# Tracing mutations in a minibinder against GlpE

The target is the thiosulfate sulfurtransferase GlpE from Alteromonas.

Target sequence: MTTFTHITCEQLNAERDQWTLVDIRDRQSFELAHVEGAIAIDNDNVAQFLSETSNEQPVAVMCYHGISSQQAAAFLNQQGLQNVATVDGGFEYWRQHFAVTTEK

Starting binder: SEETVLEEVSKTVTHNGIEYDIRVLLVEIGDTLAVKVDVKALSDEYYEKAFQFVDPNKKVALAYFEIVKAKLKEIDGDINAFVQAVIEEALQ

Predicted starting complex, target first:
Amino acid sequence: MTTFTHITCEQLNAERDQWTLVDIRDRQSFELAHVEGAIAIDNDNVAQFLSETSNEQPVAVMCYHGISSQQAAAFLNQQGLQNVATVDGGFEYWRQHFAVTTEK
Amino acid sequence: SEETVLEEVSKTVTHNGIEYDIRVLLVEIGDTLAVKVDVKALSDEYYEKAFQFVDPNKKVALAYFEIVKAKLKEIDGDINAFVQAVIEEALQ
């Protein structure tokens, strides 16, 4: 049974409105630049995020390089989210190819 | 903290034209064993944590370590497949 899938930054960009995007990088890195509409998630707010998110909502998880986001995606799936993807290449790939923002 | 590395294995792979070091560590933390899986591009200064496994039963942690070492030997440059397999093995 697959606990999470992989999507590329290109796929995320093309399908942006279909995905709730979670960013698990540290808050300082998030504040410096992030994908528009991304939700900064850490241990302090993940329970609230889960309570506010339908299990059927597609959720993409972004980290720095797409490595640590895989464990986070598996965790979110175990908490009930049915469609969780890790973003390959992470924010470092995204910022080289697509728009970023500092706005929350 | 009382963290001791008991064994480390690693492998360099090329993924999308970039060389990465993957390391798997068996670590003693107090009375428990942990298995750490880290990934670093050779051009970077730091490892990114891919996964950490801890089990109160040391025999379970040791068995997991042997499985992950075998997966590391078999990797052919697909880091994402390796990391996902490592995570999913722990969830069985």
């Amino acid at each position: 049974m697959t606990t999470f899938t992989h999507i590329t930054c290109e796929q995320l960009n093309a399908e942006r409105d279909q995905w709730t995007l979670v960013d698990i990088r540290d808050r300082q890195s998030f504040e410096l630049a992030h994908v528009e509409g991304a939700i900064a998630i850490d241990n302090d707010n993940v329970a609230q995020f889960l309570s506010e998110t339908s299990n059927e909502q597609p959720v993409a998880v972004m980290c720095y390089h797409g490595i640590s986001s895989q464990q986070a995606a598996a965790f979110l799936n175990q908490q009930g989210l049915q469609n969780v993807a890790t973003v390959d290449g992470g924010f470092e790939y995204w910022r080289q190819h697509f728009a970023v923002t500092t706005e929350k | 903290s009382e963290e001791t590395v008991l064994e480390e294995v690693s492998k360099t792979v090329t993924h999308n034209g970039i060389e990465y070091d993957i390391r798997v560590l068996l670590v003693e933390i107090g009375d428990t064993l942990a298995v750490k899986v880290d990934v670093k591009a050779l051009s970077d200064e730091y490892y990114e944590k891919a996964f950490q496994f801890v089990d109160p039963n040391k025999k379970v942690a040791l068995a997991y370590f042997e499985i992950v070492k075998a997966k590391l030997k078999e990797i052919d440059g697909d880091i994402n497949a390796f990391v996902q397999a490592v995570i999913e093995e722990a969830l069985q």

All structures and outcomes here are computed predictions, not measurements.

## Trial 1

Modeling suggests that, with Y20→F/V60→R/V83→M, the binder gains affinity over the starting design. Binder Y20 has no stable contact, whereas F20 rests against target H65 and I67. The longer M83 keeps target Q70 and also reaches I67, while position 60 stays off the interface. Better nonpolar cover for I67 plausibly helps, though no mutation is tested alone. All three carry forward into the running best.

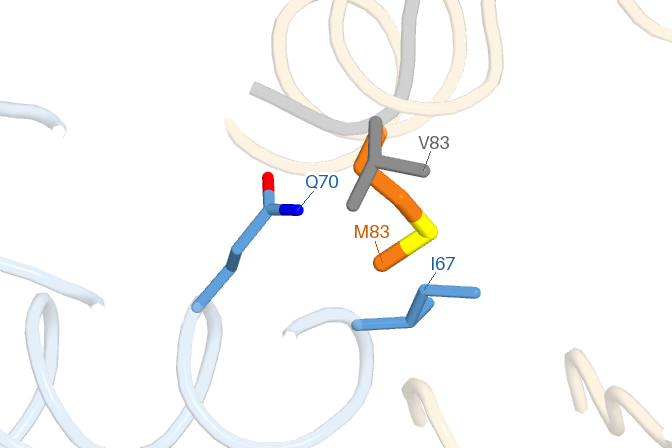
V83→M beside target I67 and Q70, with the old side chain gray, the new one orange and target residues blue. The close-ups each come from a single predicted structure, whose polar contacts are dashed; the discussion ignores those that don't recur across predictions.

## Trial 2

The F20→Y/I79→V/N80→K variant looks, in prediction, like a far worse binder than the running best. It cannot be placed reliably, so its contacts are unknown. Binder F20 and I79 both touch target I67 in the running best, and N80 hydrogen-bonds to target Q70 and D88, so either patch may suffer.

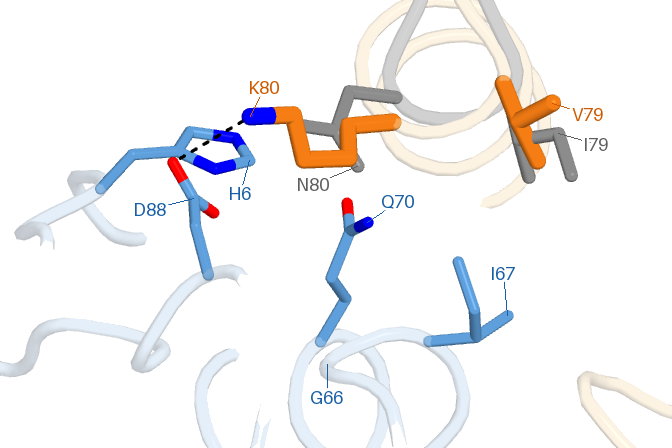
N80→K and I79→V near target H6, I67, Q70 and D88.

## Trial 3

Introducing N16→K/N80→D/L91→Q is predicted to lower binding sharply. No dependable complex emerges. Binder N16 has no stable contact beforehand, and L91 only grazes target T3 and Q78. Aspartate at 80 could repel target D88, but these simultaneous changes cannot establish that as the cause.

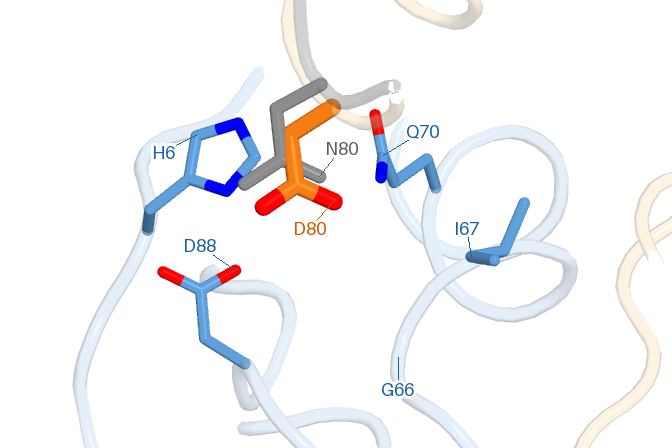
N80→D laid onto the running best's pose, near target H6, Q70 and D88.

## Trial 4

If D44→Y/Q52→N/N80→Y is applied, predicted binding drops steeply. Binder Y44 exchanges a hydrogen bond with target H65 for one with E92, and N52 remains marginal. Y80 bonds to the target backbone at H65 and G89 instead of to Q70 and D88, and binder M83 also loses Q70. The new contacts apparently fail to replace the old.

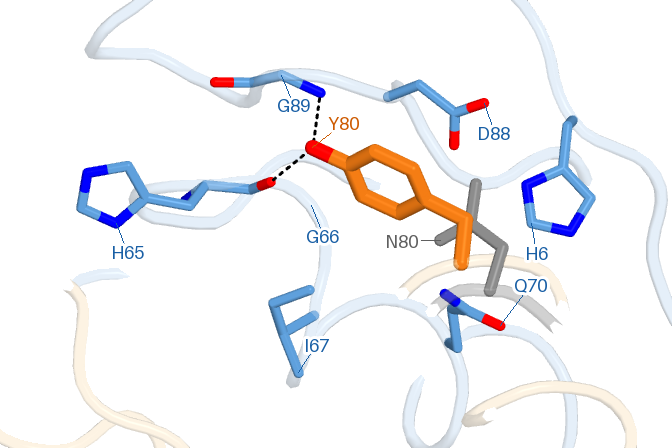
N80→Y among target H65, Q70, D88 and G89.

## Trial 5

Next to the running best, the V39→H/A41→G/Q52→W variant is predicted to bind worse. Binder H39 still meets target I67, but with a more polar side chain, and G41 loses alanine's contact with target H65. These costs may outweigh a new hydrogen bond from the W52 backbone to target Q71.

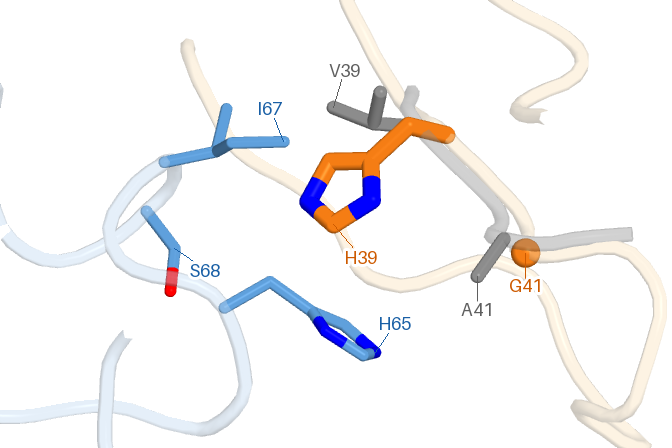
V39→H and A41→G beside target H65, I67 and S68.

## Trial 6

Modeling suggests that K49→L/N80→Q/E88→D costs the binder much of its affinity. Its placement becomes uncertain. Binder K49 and E88 only skim the target beforehand, so suspicion falls on position 80, where a longer amide may misalign the hydrogen bonds to target Q70 and D88.

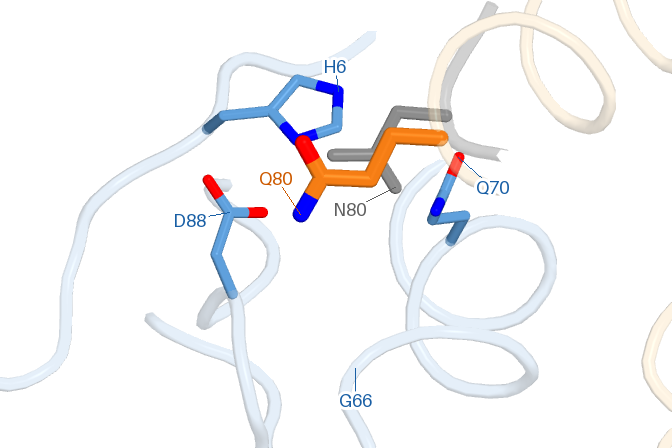
N80→Q near target H6, Q70 and D88.

## Trial 7

The D44→E/Q52→F/N80→D variant looks like a better binder than the running best in the model. Binder E44 keeps the hydrogen bond to target H65 and, perhaps through its extra length, now lies against that residue. F52 bonds to target Q71 through its backbone, while binder A50 and I87 gain contact with target S68 and Q71, respectively.

D80 retains target H6 and Q70 but loses the bond to D88. The design improves even with D80 and E44 close to like charges on target D88 and E92, so N80→D is not enough by itself to explain trial 3. All three mutations carry forward.

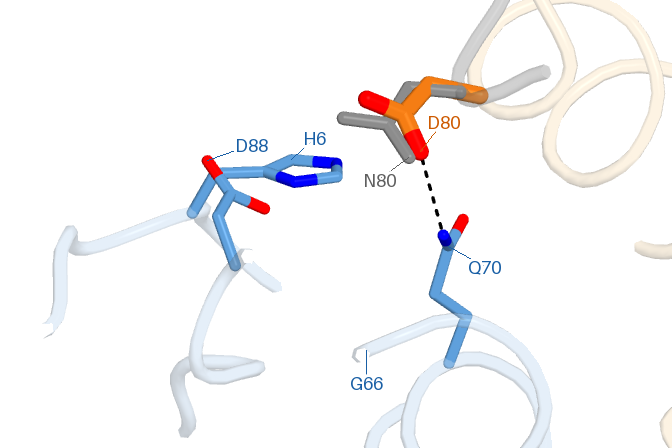
N80→D beside target H6, Q70 and D88.

## Trial 8

Introducing F51→Y/F52→M/L91→M is expected to weaken binding greatly. No trustworthy arrangement is found. Binder F51 normally leans on target Q71, which also bonds to the F52 backbone. Changing both neighbors may unsettle this strand.

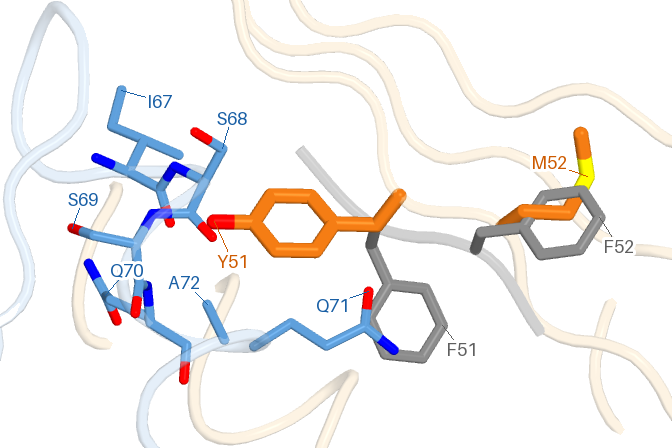
F52→M and F51→Y overlaid on the running best's pose, near target S68, Q70 and Q71.

## Trial 9

If the binder takes F20→Y/E44→D/F52→Y, computed binding falls a long way. The new contacts are unresolved. The first two mutations restore earlier residues, plausibly giving up F20's fit against target H65 and I67 and E44's extra contact with H65.

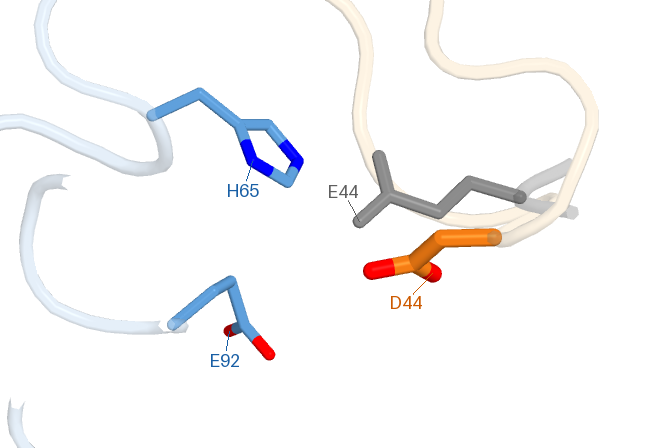
E44→D placed on the running best's pose, beside target H65 and E92.

## Trial 10

Compared with the running best, D80→E/I87→H/E88→T is predicted to bind far worse. The model settles on no clear binding mode. Histidine may fit poorly where binder I87 nestles among target F4, Q70 and Q71, and a longer acid at 80 may disturb the bond to Q70.

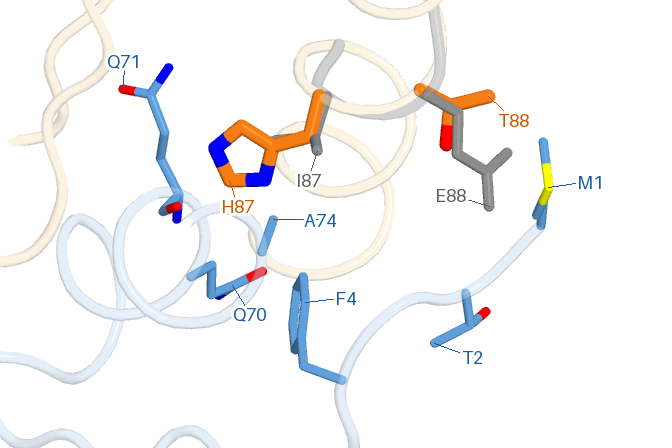
I87→H and E88→T on the running best's pose, near target M1, F4, Q70 and Q71.

## Trial 11

Modeling suggests a large loss of affinity with E44→T/F52→N/M83→V. Binder T44 lets go of target H65, N52 loses the backbone bond to target Q71, and V83 touches target Q70 but no longer I67. Binder Q84 gains contacts with target F4 and H6, apparently without compensating. At 44 and 83, reach seems to matter.

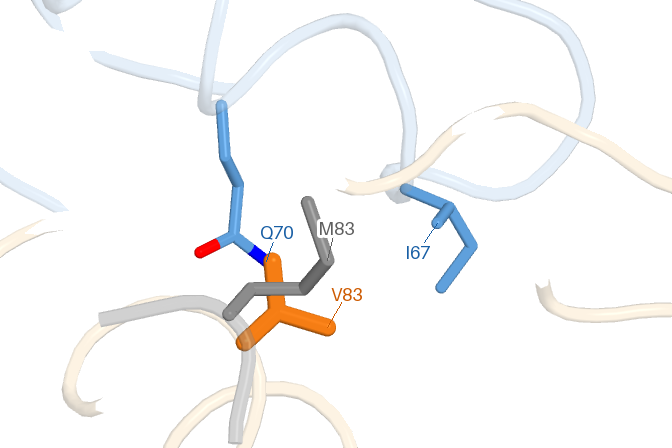
M83→V beside target I67 and Q70.

## Trial 12

The modeled F20→R/K49→S/I87→Y variant looks like a much poorer binder than the running best. Its position on the target is uncertain. Arginine would put a charge beside nonpolar target I67, and tyrosine may crowd the space binder I87 fills next to target F4.

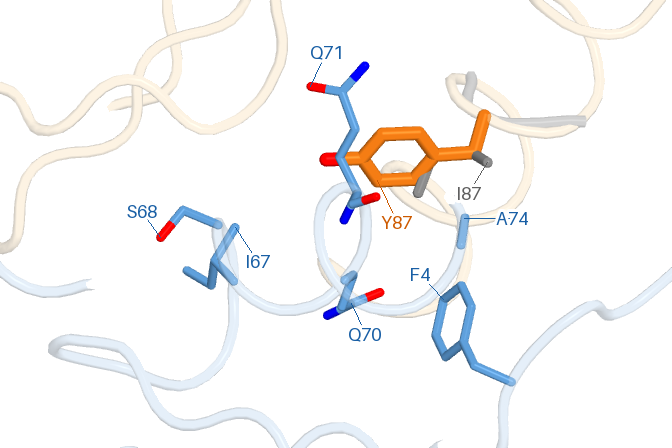
I87→Y superposed on the running best's pose, among target F4, Q70 and Q71.

## Trial 13

Introducing F20→Y/V39→R/F51→E is predicted to reduce binding severely. No credible complex results. Binder F20 and V39 normally cover target I67, and F51 lies against target Q71. Polar or charged replacements are probably costly to bury there, because they must shed water.

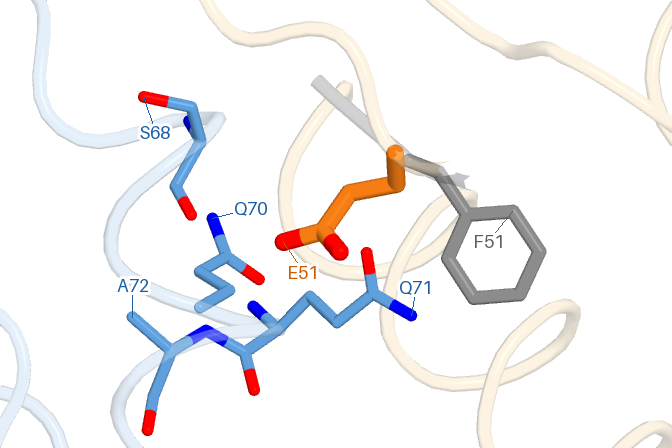
F51→E on the running best's pose, near target S68 and Q71.

## Trial 14

If F20→V/E44→H/Q84→L is applied, binding is expected to fall markedly. The resulting contacts cannot be assigned. Binder F20 and E44 both engage target H65, so replacing them together may release that loop. Binder Q84 has only a glancing contact with target Q70 to lose.

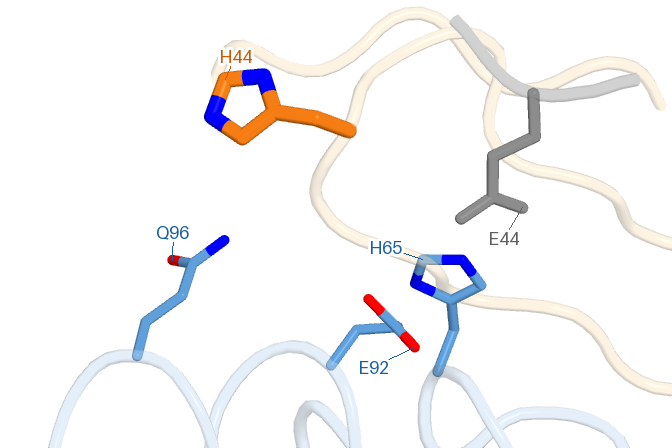
E44→H laid onto the running best's pose, near target H65, E92 and Q96.

## Trial 15

Beside the running best, the F20→Y/F52→W/E88→D variant is predicted to bind much less well. It has no reliable placement. Binder W52 can make the backbone bond to target Q71, as trial 5 shows, and binder E88 has no stable contact. The hydroxyl added at 20, near target I67, is therefore a reasonable but unproven suspect.

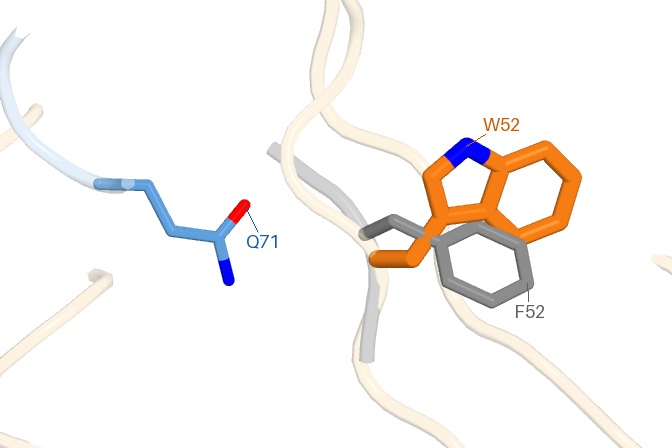
F52→W on the running best's pose, beside target Q71.

## Trial 16

Modeling suggests that affinity drops substantially with E48→L/A50→Q/F51→R. The bound geometry is unclear. Leucine cannot reproduce a side-chain hydrogen bond from binder E48 to target S68, glutamine adds bulk where A50 meets that same serine, and arginine replaces the ring against target Q71. Any of these could contribute.

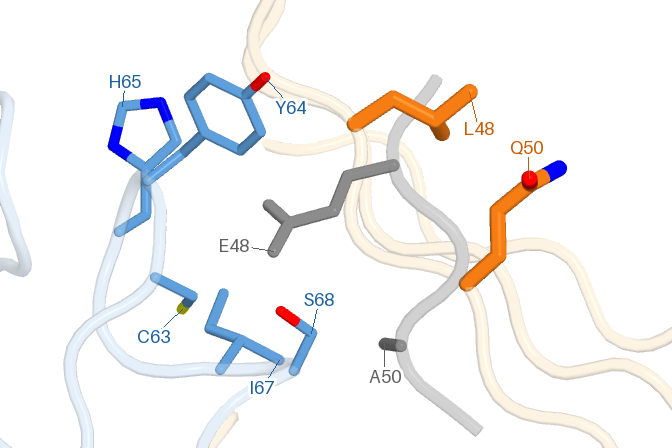
A50→Q and E48→L overlaid on the running best's pose, near target Y64, H65 and S68.

## Trial 17

The A50→K/F51→L/M83→K variant looks far weaker than the running best in prediction. No convincing placement appears. Lysines would bring charge to binder A50's contact with target S68 and M83's with target I67 and Q70. Leucine may also cover target Q71 less well than F51's flat ring.

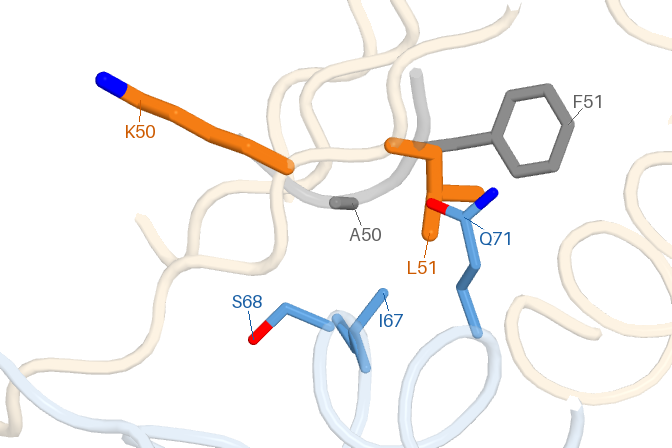
A50→K and F51→L on the running best's pose, beside target I67, S68 and Q71.

## Trial 18

Introducing F51→Y/F52→Q/I79→F is predicted to cut binding sharply. The interface is left undefined. As in trial 8, both binder strand residues meeting target Q71 change, and phenylalanine at 79 may be too bulky against target I67.

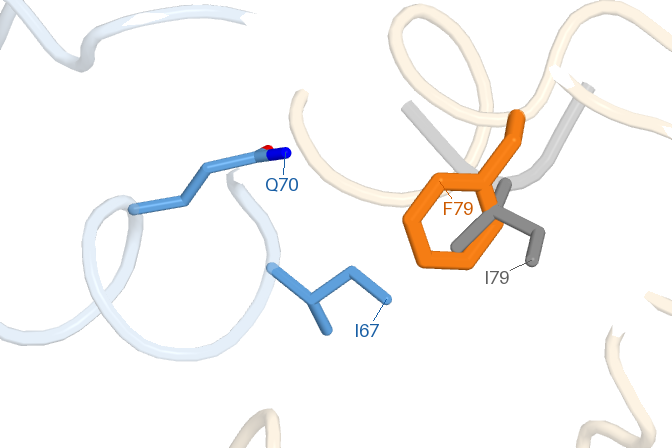
I79→F beside target I67 and Q70.

## Trial 19

If F20→L/I79→V/L91→I is applied, predicted binding goes down steeply. Binder L20 loses phenylalanine's contacts with target H65 and I67, and binder V39 also slips off I67. V79 still touches it, while I91 remains peripheral. Every replacement is nonpolar, which suggests that shape matters as well as hydrophobicity.

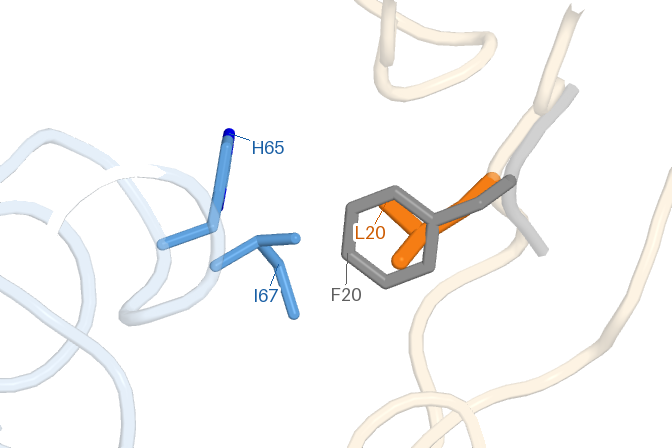
F20→L beside target H65 and I67.

## What GlpE wants from a binder

The best design comes from trial 7. It carries Y20→F/D44→E/Q52→F/V60→R/N80→D/V83→M, has a confidently modeled interface, and is predicted to bind far better than the start.

Final sequence: SEETVLEEVSKTVTHNGIEFDIRVLLVEIGDTLAVKVDVKALSEEYYEKAFFFVDPNKKRALAYFEIVKAKLKEIDGDIDAFMQAVIEEALQ

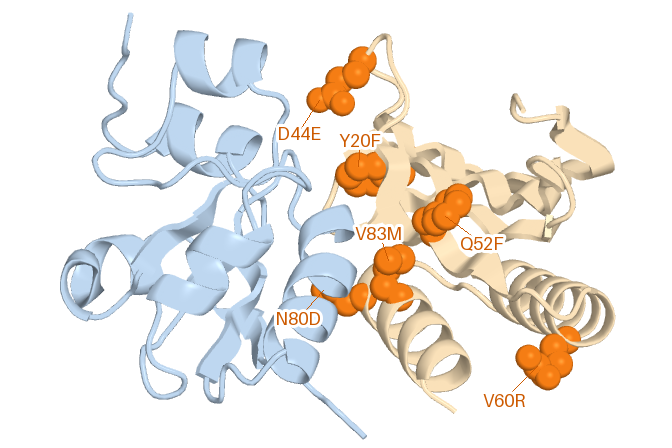
The final complex, with the target pale blue, the binder pale orange and side chains that differ from the start as orange spheres.

The predictions favor a fitted nonpolar cluster around target I67, made of binder F20, V39, I79 and M83. Every variant replacing F20 fares far worse, although always alongside other mutations. Binder I87 extends this surface toward target F4, Q70 and Q71, and F51 supplies a ring against Q71.

Around that cluster, they favor polar groups with suitable reach: binder E44 to target H65, E48 to target S68, and a short side chain at 80, aspartate or asparagine, to target Q70. A small A50 fits beside target S68. The backbone bond from binder position 52 to target Q71 appears with phenylalanine or tryptophan there.

Because the mutations come in groups, the cautions are inferences. The predictions argue against adding charge or polarity to the nonpolar contacts, shortening binder positions 20, 44 or 83, and enlarging 50, 79, 80 or 87.